Q: What chemical problem does this site on the fatty acyl-CoA reductase of Zophobas morio pose?

A: It mixes an acidic helix, hydrophobic side chains and a stretch of strand, so an antibody Fv must accommodate charge, nonpolar surface and backbone polarity side by side. Every structure and binding effect discussed here is computed, and none is measured.

Q: The target sequence is: MSNNSQIVNFFKNQTIFLTGGTGLIGKLLVEKLLRTSFDVKKIYILVRAKHGKNCQQRFDHFFNNSCFEKINQENKSKVSFISGDCRKPDLGLKSEDVDILKTETTCIIHAAANVNFR

The starting Fv is: VH: QVQLVQSGAEVRKPGASVTVSCKTSGYSFTNSAIVWVRQAPGQGLEWMGVIFIKNGRTYFAQKFKGRVTLTRDTSTSTVFMELSSLRSDDTAIYYCARKYFVNNPGAFYSVFDFWGQGTLVTVSS VL: DIVMTQSPLSLPVTPGEAASISCRSSQSVQDSLGNNYLDWYLQKPGQSPQLLIYLASNRYTGVPHRFSGSGSGTEFTLKISRVEAEDVGVYYCMQNYDGRTFGQGTKVEIK

The two are predicted to dock like this:
Amino acid sequence: MSNNSQIVNFFKNQTIFLTGGTGLIGKLLVEKLLRTSFDVKKIYILVRAKHGKNCQQRFDHFFNNSCFEKINQENKSKVSFISGDCRKPDLGLKSEDVDILKTETTCIIHAAANVNFR
Amino acid sequence: QVQLVQSGAEVRKPGASVTVSCKTSGYSFTNSAIVWVRQAPGQGLEWMGVIFIKNGRTYFAQKFKGRVTLTRDTSTSTVFMELSSLRSDDTAIYYCARKYFVNNPGAFYSVFDFWGQGTLVTVSS
Amino acid sequence: DIVMTQSPLSLPVTPGEAASISCRSSQSVQDSLGNNYLDWYLQKPGQSPQLLIYLASNRYTGVPHRFSGSGSGTEFTLKISRVEAEDVGVYYCMQNYDGRTFGQGTKVEIK
Repeated sequence: MSNNSQIVNFFKNQTIFLTGGTGLIGKLLVEKLLRTSFDVKKIYILVRAKHGKNCQQRFDHFFNNSCFEKINQENKSKVSFISGDCRKPDLGLKSEDVDILKTETTCIIHAAANVNFR
Repeated sequence: QVQLVQSGAEVRKPGASVTVSCKTSGYSFTNSAIVWVRQAPGQGLEWMGVIFIKNGRTYFAQKFKGRVTLTRDTSTSTVFMELSSLRSDDTAIYYCARKYFVNNPGAFYSVFDFWGQGTLVTVSS
Repeated sequence: DIVMTQSPLSLPVTPGEAASISCRSSQSVQDSLGNNYLDWYLQKPGQSPQLLIYLASNRYTGVPHRFSGSGSGTEFTLKISRVEAEDVGVYYCMQNYDGRTFGQGTKVEIK
């Protein structure tokens, strides 16, 4: 069995929480995880609030990149945004939302370039 | 199939405590949360609080802080709601419900999708 | 606490006709991503509540397409395009933005 098969099996049916997902490296990671072979269950992406943009506009903007050209709409729908800020305590989330994340997610990935969260 | 089965009706005097149980089946109990909602006779629904099963953390409506205790027993997949210092206006049907995370591309969100059958608690002198 | 106000409180309907229920919140239940944290529940006579609509406009699994939700911010509407006998009961909106609070309920009954 190849190393790619072991990586695919690790992510199968996983619910992933991702910081730094709107950056270039983060988008490339999301694209790889959204390939049908990985069969992830769900990806939550932490995003900061932005004025004047609704959820669909944020979704369309996120996927407006040629790196996603091979990802079908069904797999794109596995992405949901969580409003927060990785520079703040508890990522700027309410206590109940932190507990929801701890309950729902099985894998946490910090993809911020040149800055590691501890 | 998902089921939430509650303990039977209770009668109490003012000042006493009551415990209502909610036994779950058909889904992953430890990776879930259970909410409690009550309904006084002829009245609407009132949210009381939530317990997250994995870590036991609880959150309550302000009205119930200090009087409601939520606990769980993972070995029996059961949640317990204890209401203390009972008053006559605590007479109500008490429901447990599962907190379910919906698959929505724009939101980190949960709803109450499966409900127990309700438990009537009557508080009278 | 966010107060949820429903109107009407009683709604007699003729089978096959449309029904419309309003729900207003005392403050916005919309998050910074534009999600409206507003759900609709139906409690049929003698039954536990059941989920119909979540996030203002999304039908929950198995809910007939005659049910639709709309609105944003502080004003929301549940519509039933053609009321059936099985739709009788009390309809509740609930905000899930800051804690949870239910509206008073709207009793839908066949006239």

How do we refer to residues?

A: HC marks the heavy chain and LC the light, each numbered sequentially rather than by an antibody scheme. Each mutant is built on, and compared with, the incumbent, the best design so far.

Q: Would swapping the incumbent for the mutant with HC Y59Q, HC F108Q and LC R100I improve predicted binding?

A: No, a large setback, with no reliable pose. In the incumbent, HC Y59 in CDR-H2 hydrogen-bonds to target D99 and the S95 backbone. HC F108 in CDR-H3 nestles among target Y44, I82, D97, I100 and L101, and LC R100 in CDR-L3 forms a salt bridge with target E96. Both rings and the charge go together, so no single mutation can be blamed.

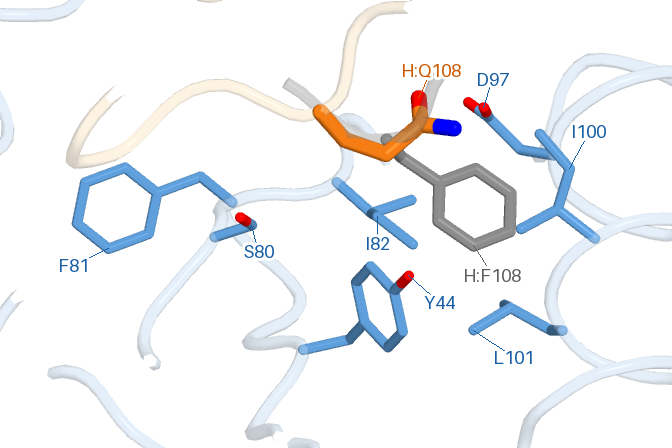
HC F108Q near target Y44, I82, I100 and L101, with the old side chain gray, the new one orange and target residues blue. Dashes in these pictures mark polar contacts in a single prediction; only those that persist from model to model count as bonds in the text.

Q: Tag the mutant with HC Y59R, HC F101K and LC L33R: better, worse or tie?

A: Far worse in the prediction, and its placement is uncertain. HC F101 in CDR-H3 rests against target I100 and E104, while LC L33 in CDR-L1 lies against target V47, C55, R58, F81 and S83. Positive charge might seem to suit an acidic helix, but these mutations probably bring it onto nonpolar surface and, at LC 33, close to the target's own R58.

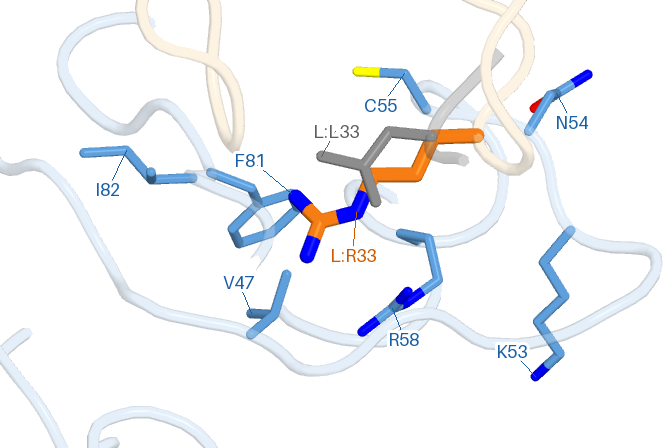
LC L33R, laid onto the earlier design's pose, near target V47, C55, R58 and F81.

Q: What verdict would you give LC R100L?

A: Strongly unfavourable; predicted binding goes down and no dependable pose emerges. Leucine cannot replace the arginine's salt bridge to target E96. This mutation stands alone, which suggests the charge pair is an anchor and that losing it could account for the earlier result with LC R100I.

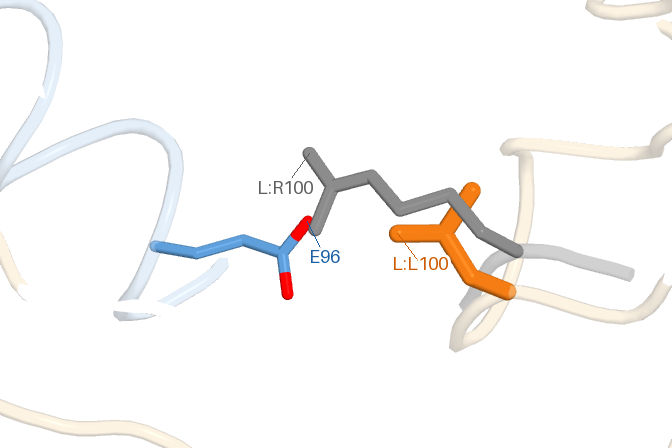
LC R100L beside target E96.

Q: Would HC I53P with HC F108Q improve on the incumbent?

A: No, a predicted setback, without a trustworthy pose. HC I53 has no stable contact with the target, though proline could distort CDR-H2. Glutamine at HC 108 offers a polar amide to the largely hydrophobic patch around target Y44, I82 and I100. Either could be responsible.

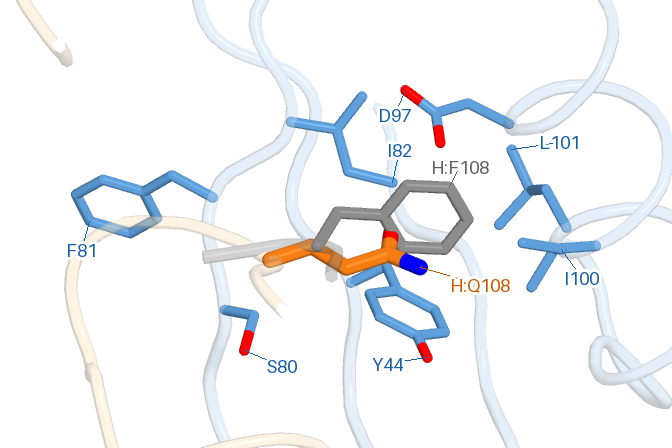
HC F108Q among target Y44, I82, I100 and L101.

Q: Better, worse or tie for HC N55F, HC A107D and LC S32L together?

A: Much worse, as modelled, and the docking is unresolved. The mutations remove the side chains that hydrogen-bond from HC N55 in CDR-H2 to target D99 and from LC S32 in CDR-L1 to target S83. They also place a charge at HC 107 in CDR-H3, where alanine just brushes target S80 and F81. Their effects cannot be separated.

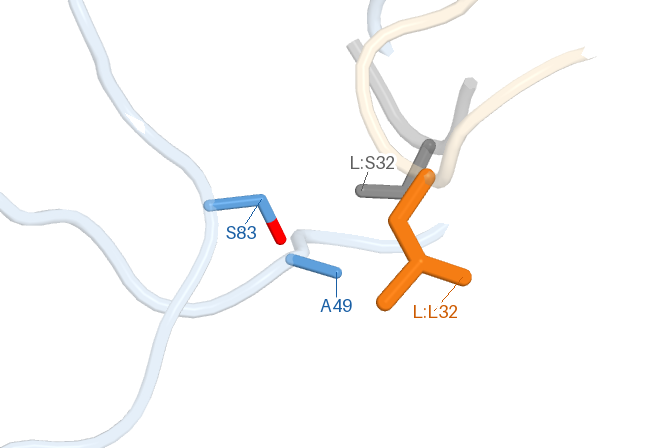
LC S32L near target A49 and S83.

Q: Your verdict on HC N31S with HC P105Y?

A: Neutral; predicted binding is flat. HC 31 in CDR-H1 only grazes target T103 with either side chain. In CDR-H3, HC P105 skims target K42 and the S77 to F81 stretch, whereas tyrosine settles against target Q56 and F59. The new packing brings no net gain, so the starting design stays.

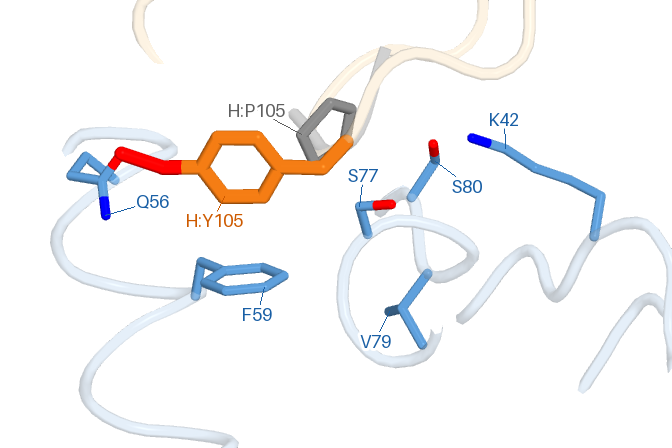
HC P105Y near target Q56, F59, V79 and S80.

Q: Would swapping in LC Y37K improve our hit?

A: Yes, a predicted improvement, and it becomes the incumbent. Neither residue at this CDR-L1 position holds a steady contact with the target, so the effect appears indirect. HC G106 gains backbone hydrogen bonds to the backbone of target V79 and F81, and the HC A107 backbone bonds to target S80, while HC F101 leaves target E104. The mutation may let CDR-H3 settle along the strand, though the contacts do not show how.

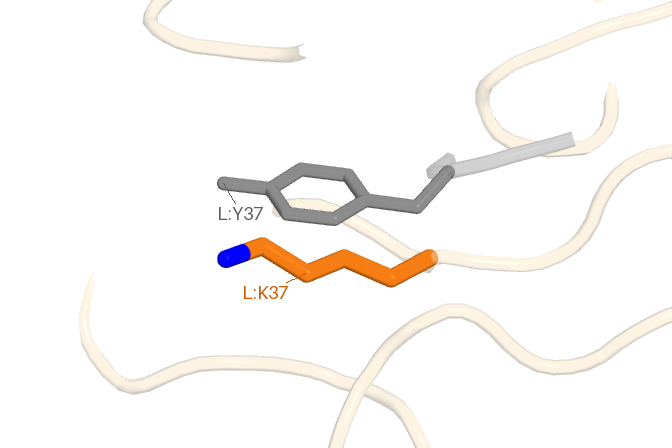
LC Y37K, with no target residue close enough to be drawn.

Q: How would you tag LC L33F?

A: Worse, by prediction. Phenylalanine keeps leucine's contacts with target V47, R58, F81, I82 and S83 and adds a backbone hydrogen bond to target C55. HC K54 and HC F101 also gain contacts, but HC G106 loses its backbone bond to target F81. The larger ring may disturb the neighbouring strand pairing.

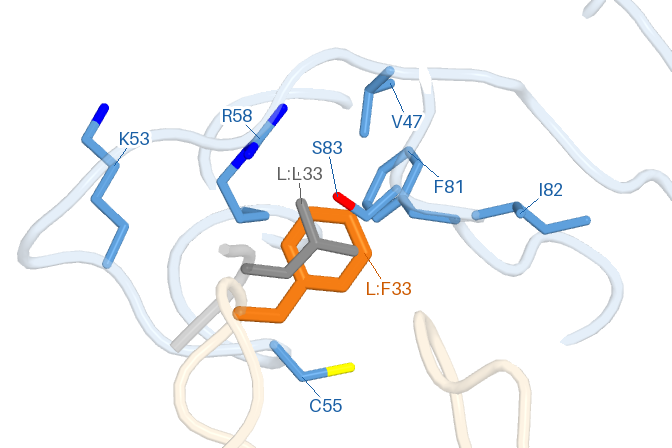
LC L33F among target V47, C55, R58 and F81.

Q: What is the verdict on HC F101L with HC F108W?

A: Neutral; computed binding hardly moves, and neither is kept. Leucine at HC 101 retains target I100 and adds Y44 and E104. Tryptophan at HC 108 still covers target Y44, I82 and I100, trading D97 for L101. The patch seems to accept a larger aromatic, at least in this pairing.

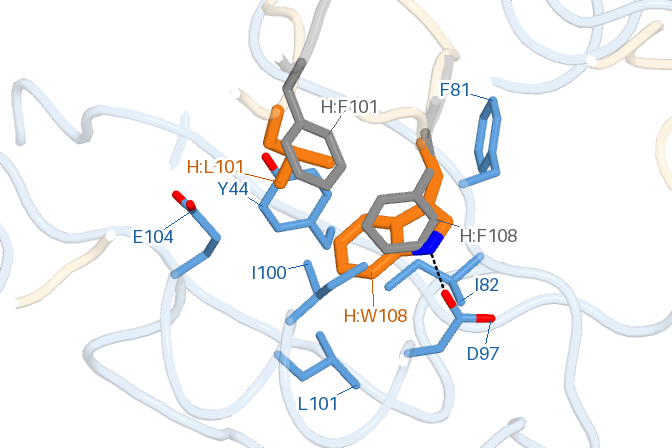
HC F108W and HC F101L near target Y44, I82, I100 and E104.

Q: Would HC R57I, HC F108I and LC G34W together beat the incumbent?

A: No, they are a predicted setback. Isoleucine at HC 57 in CDR-H2 still touches target D99 but gives up the salt bridge. HC I108 keeps most of the hydrophobic contacts, and LC W34 in CDR-L1 spreads over target G52, K53 and N54, where glycine scarcely reached K53. Meanwhile, HC G106 and A107 lose their backbone bonds to the strand. These polar losses plausibly outweigh the extra packing, though no mutation is isolated.

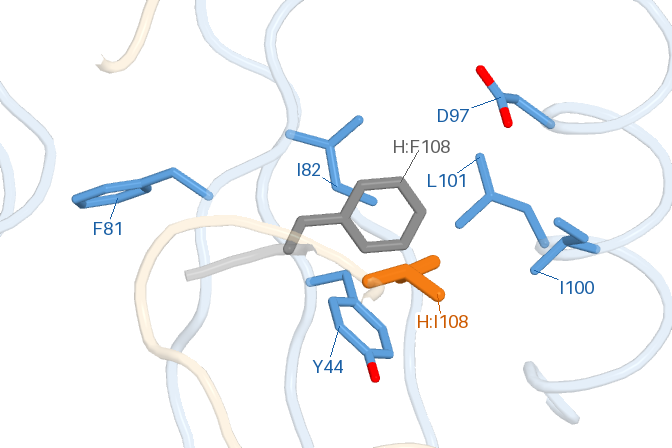
HC F108I among target Y44, I82, I100 and L101.

Q: Better, worse or tie for HC V50R with HC A107W?

A: Far worse in the model, which finds no convincing pose. HC V50 in CDR-H2 lies at the fringe of target E96, and HC A107 bonds through its backbone to target S80. Arginine may crowd a carboxylate that already has partners, or tryptophan may push the loop off the strand.

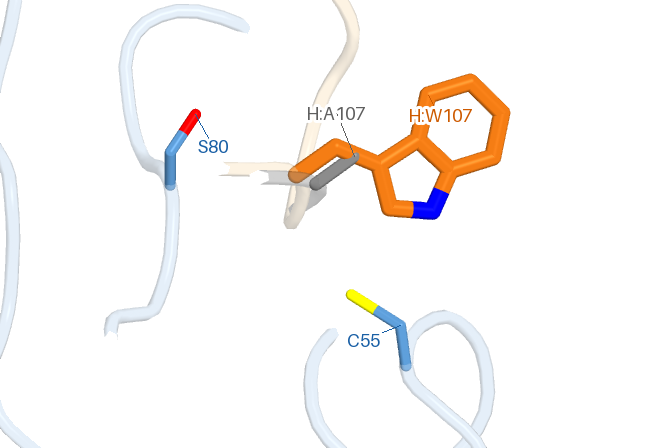
HC A107W near target C55 and S80.

Q: What verdict would you give HC F101P with HC G106P?

A: Favourable; predicted binding goes up, and both join the incumbent. HC 101 shifts from target I100 to E104. Lacking an amide hydrogen, HC P106 gives up glycine's bond to target V79, but it keeps the one to F81 and presses its ring against target C55, Q56 and F59. HC K54 and Y59 gain hydrogen bonds to the target backbone, while HC K99 loses its salt bridge to target E96. The prolines may stiffen CDR-H3 in a suitable shape, but their shares are unknown.

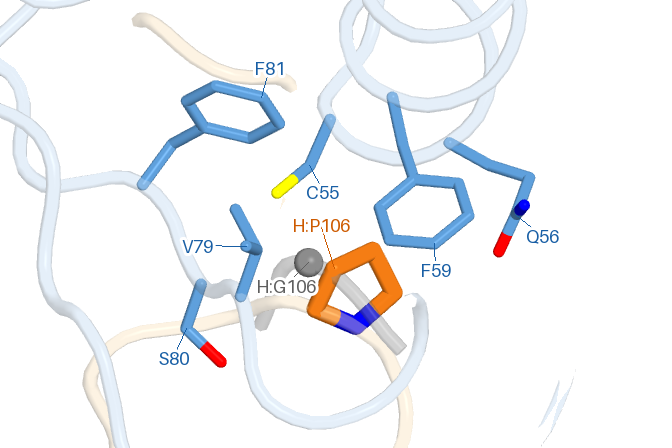
HC G106P near target C55, Q56, F59 and F81.

Q: Would swapping in HC N31T with HC P101A improve the hit?

A: No, it is predicted to be a lateral change, and neither is kept. HC 31 remains peripheral, near target T103. Alanine at HC 101 only brushes target Y44 and E104, loosening proline's contact, and HC K54 loses a bond to the target T103 backbone. Proline at HC 101 therefore looks dispensable, hinting that HC P106 mattered more.

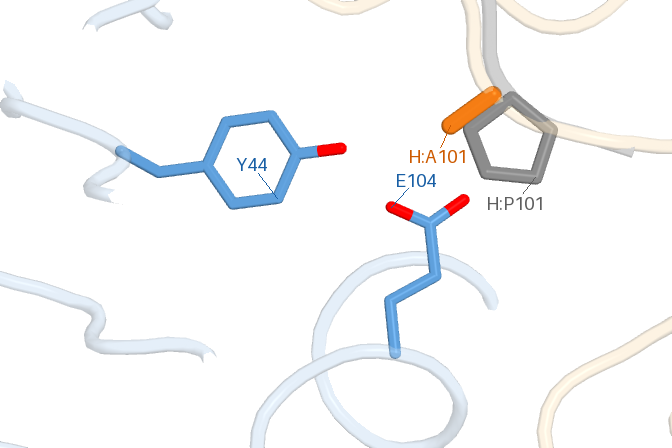
HC P101A near target Y44 and E104.

Q: How would you tag HC S32G, HC N55I and HC Y100Q together?

A: Better, as predicted, and all three are carried forward. HC I55 exchanges a hydrogen bond to target D99 for packing against D99 and K102, plausibly using their aliphatic portions. HC 32 in CDR-H1 still grazes target T103, and HC 100 in CDR-H3 loses a faint contact with target K41. HC F52 lets go of target D99, and HC K54 of K102. Credit cannot be assigned, but the hydrogen bond from HC N55 looks expendable, so its loss alone is unlikely to explain the result with HC N55F.

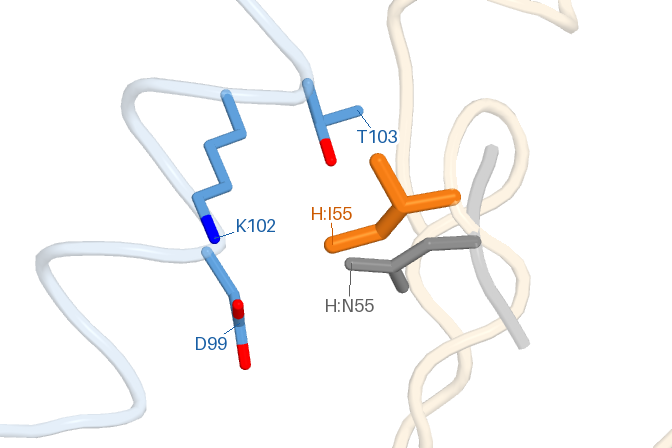
HC N55I near target D99, K102 and T103.

Q: Which design is best overall?

A: This incumbent, which carries LC Y37K with HC S32G, N55I, Y100Q, F101P and G106P. It has a confidently modelled interface and is predicted to bind far better than the start.

Its sequence is: VH: QVQLVQSGAEVRKPGASVTVSCKTSGYSFTNGAIVWVRQAPGQGLEWMGVIFIKIGRTYFAQKFKGRVTLTRDTSTSTVFMELSSLRSDDTAIYYCARKQPVNNPPAFYSVFDFWGQGTLVTVSS VL: DIVMTQSPLSLPVTPGEAASISCRSSQSVQDSLGNNKLDWYLQKPGQSPQLLIYLASNRYTGVPHRFSGSGSGTEFTLKISRVEAEDVGVYYCMQNYDGRTFGQGTKVEIK

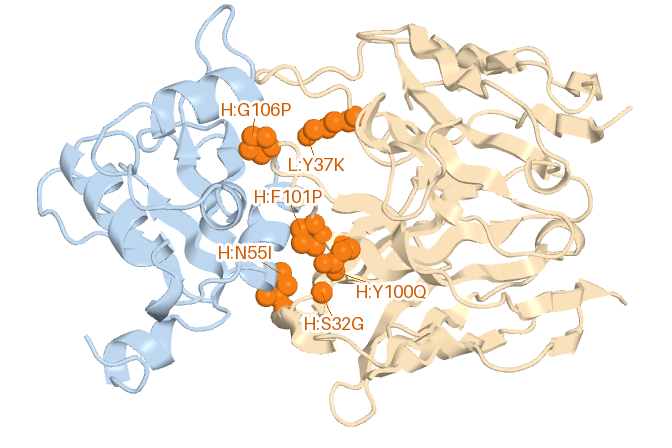
The whole final complex, with the target pale blue, the binder pale orange and side chains that differ from the start as orange spheres.

Q: What does this target want from a binder?

A: The predictions favour arginine at LC 100 facing target E96, the clearest single requirement. The best design also serves target D99 with arginine at HC 57 and tyrosine at HC 59, with isoleucine at HC 55 alongside. It sets an aromatic at HC 108 against target Y44, I82, I100 and L101, and leucine is preferred to phenylalanine at LC 33. Backbone bonding to target S80 and F81 appears valuable, and goes with proline at HC 106, alanine at HC 107 and, indirectly, lysine at LC 37. HC 31 and 101 seem tolerant.

Above all, the predictions argue against a hydrophobic replacement for LC R100. More tentatively, since those mutations came in groups, they disfavour a polar side chain at HC 108, charge at LC 33, and bulk or charge at HC 107. Extra packing is not expected to help when it costs the pairing with the strand.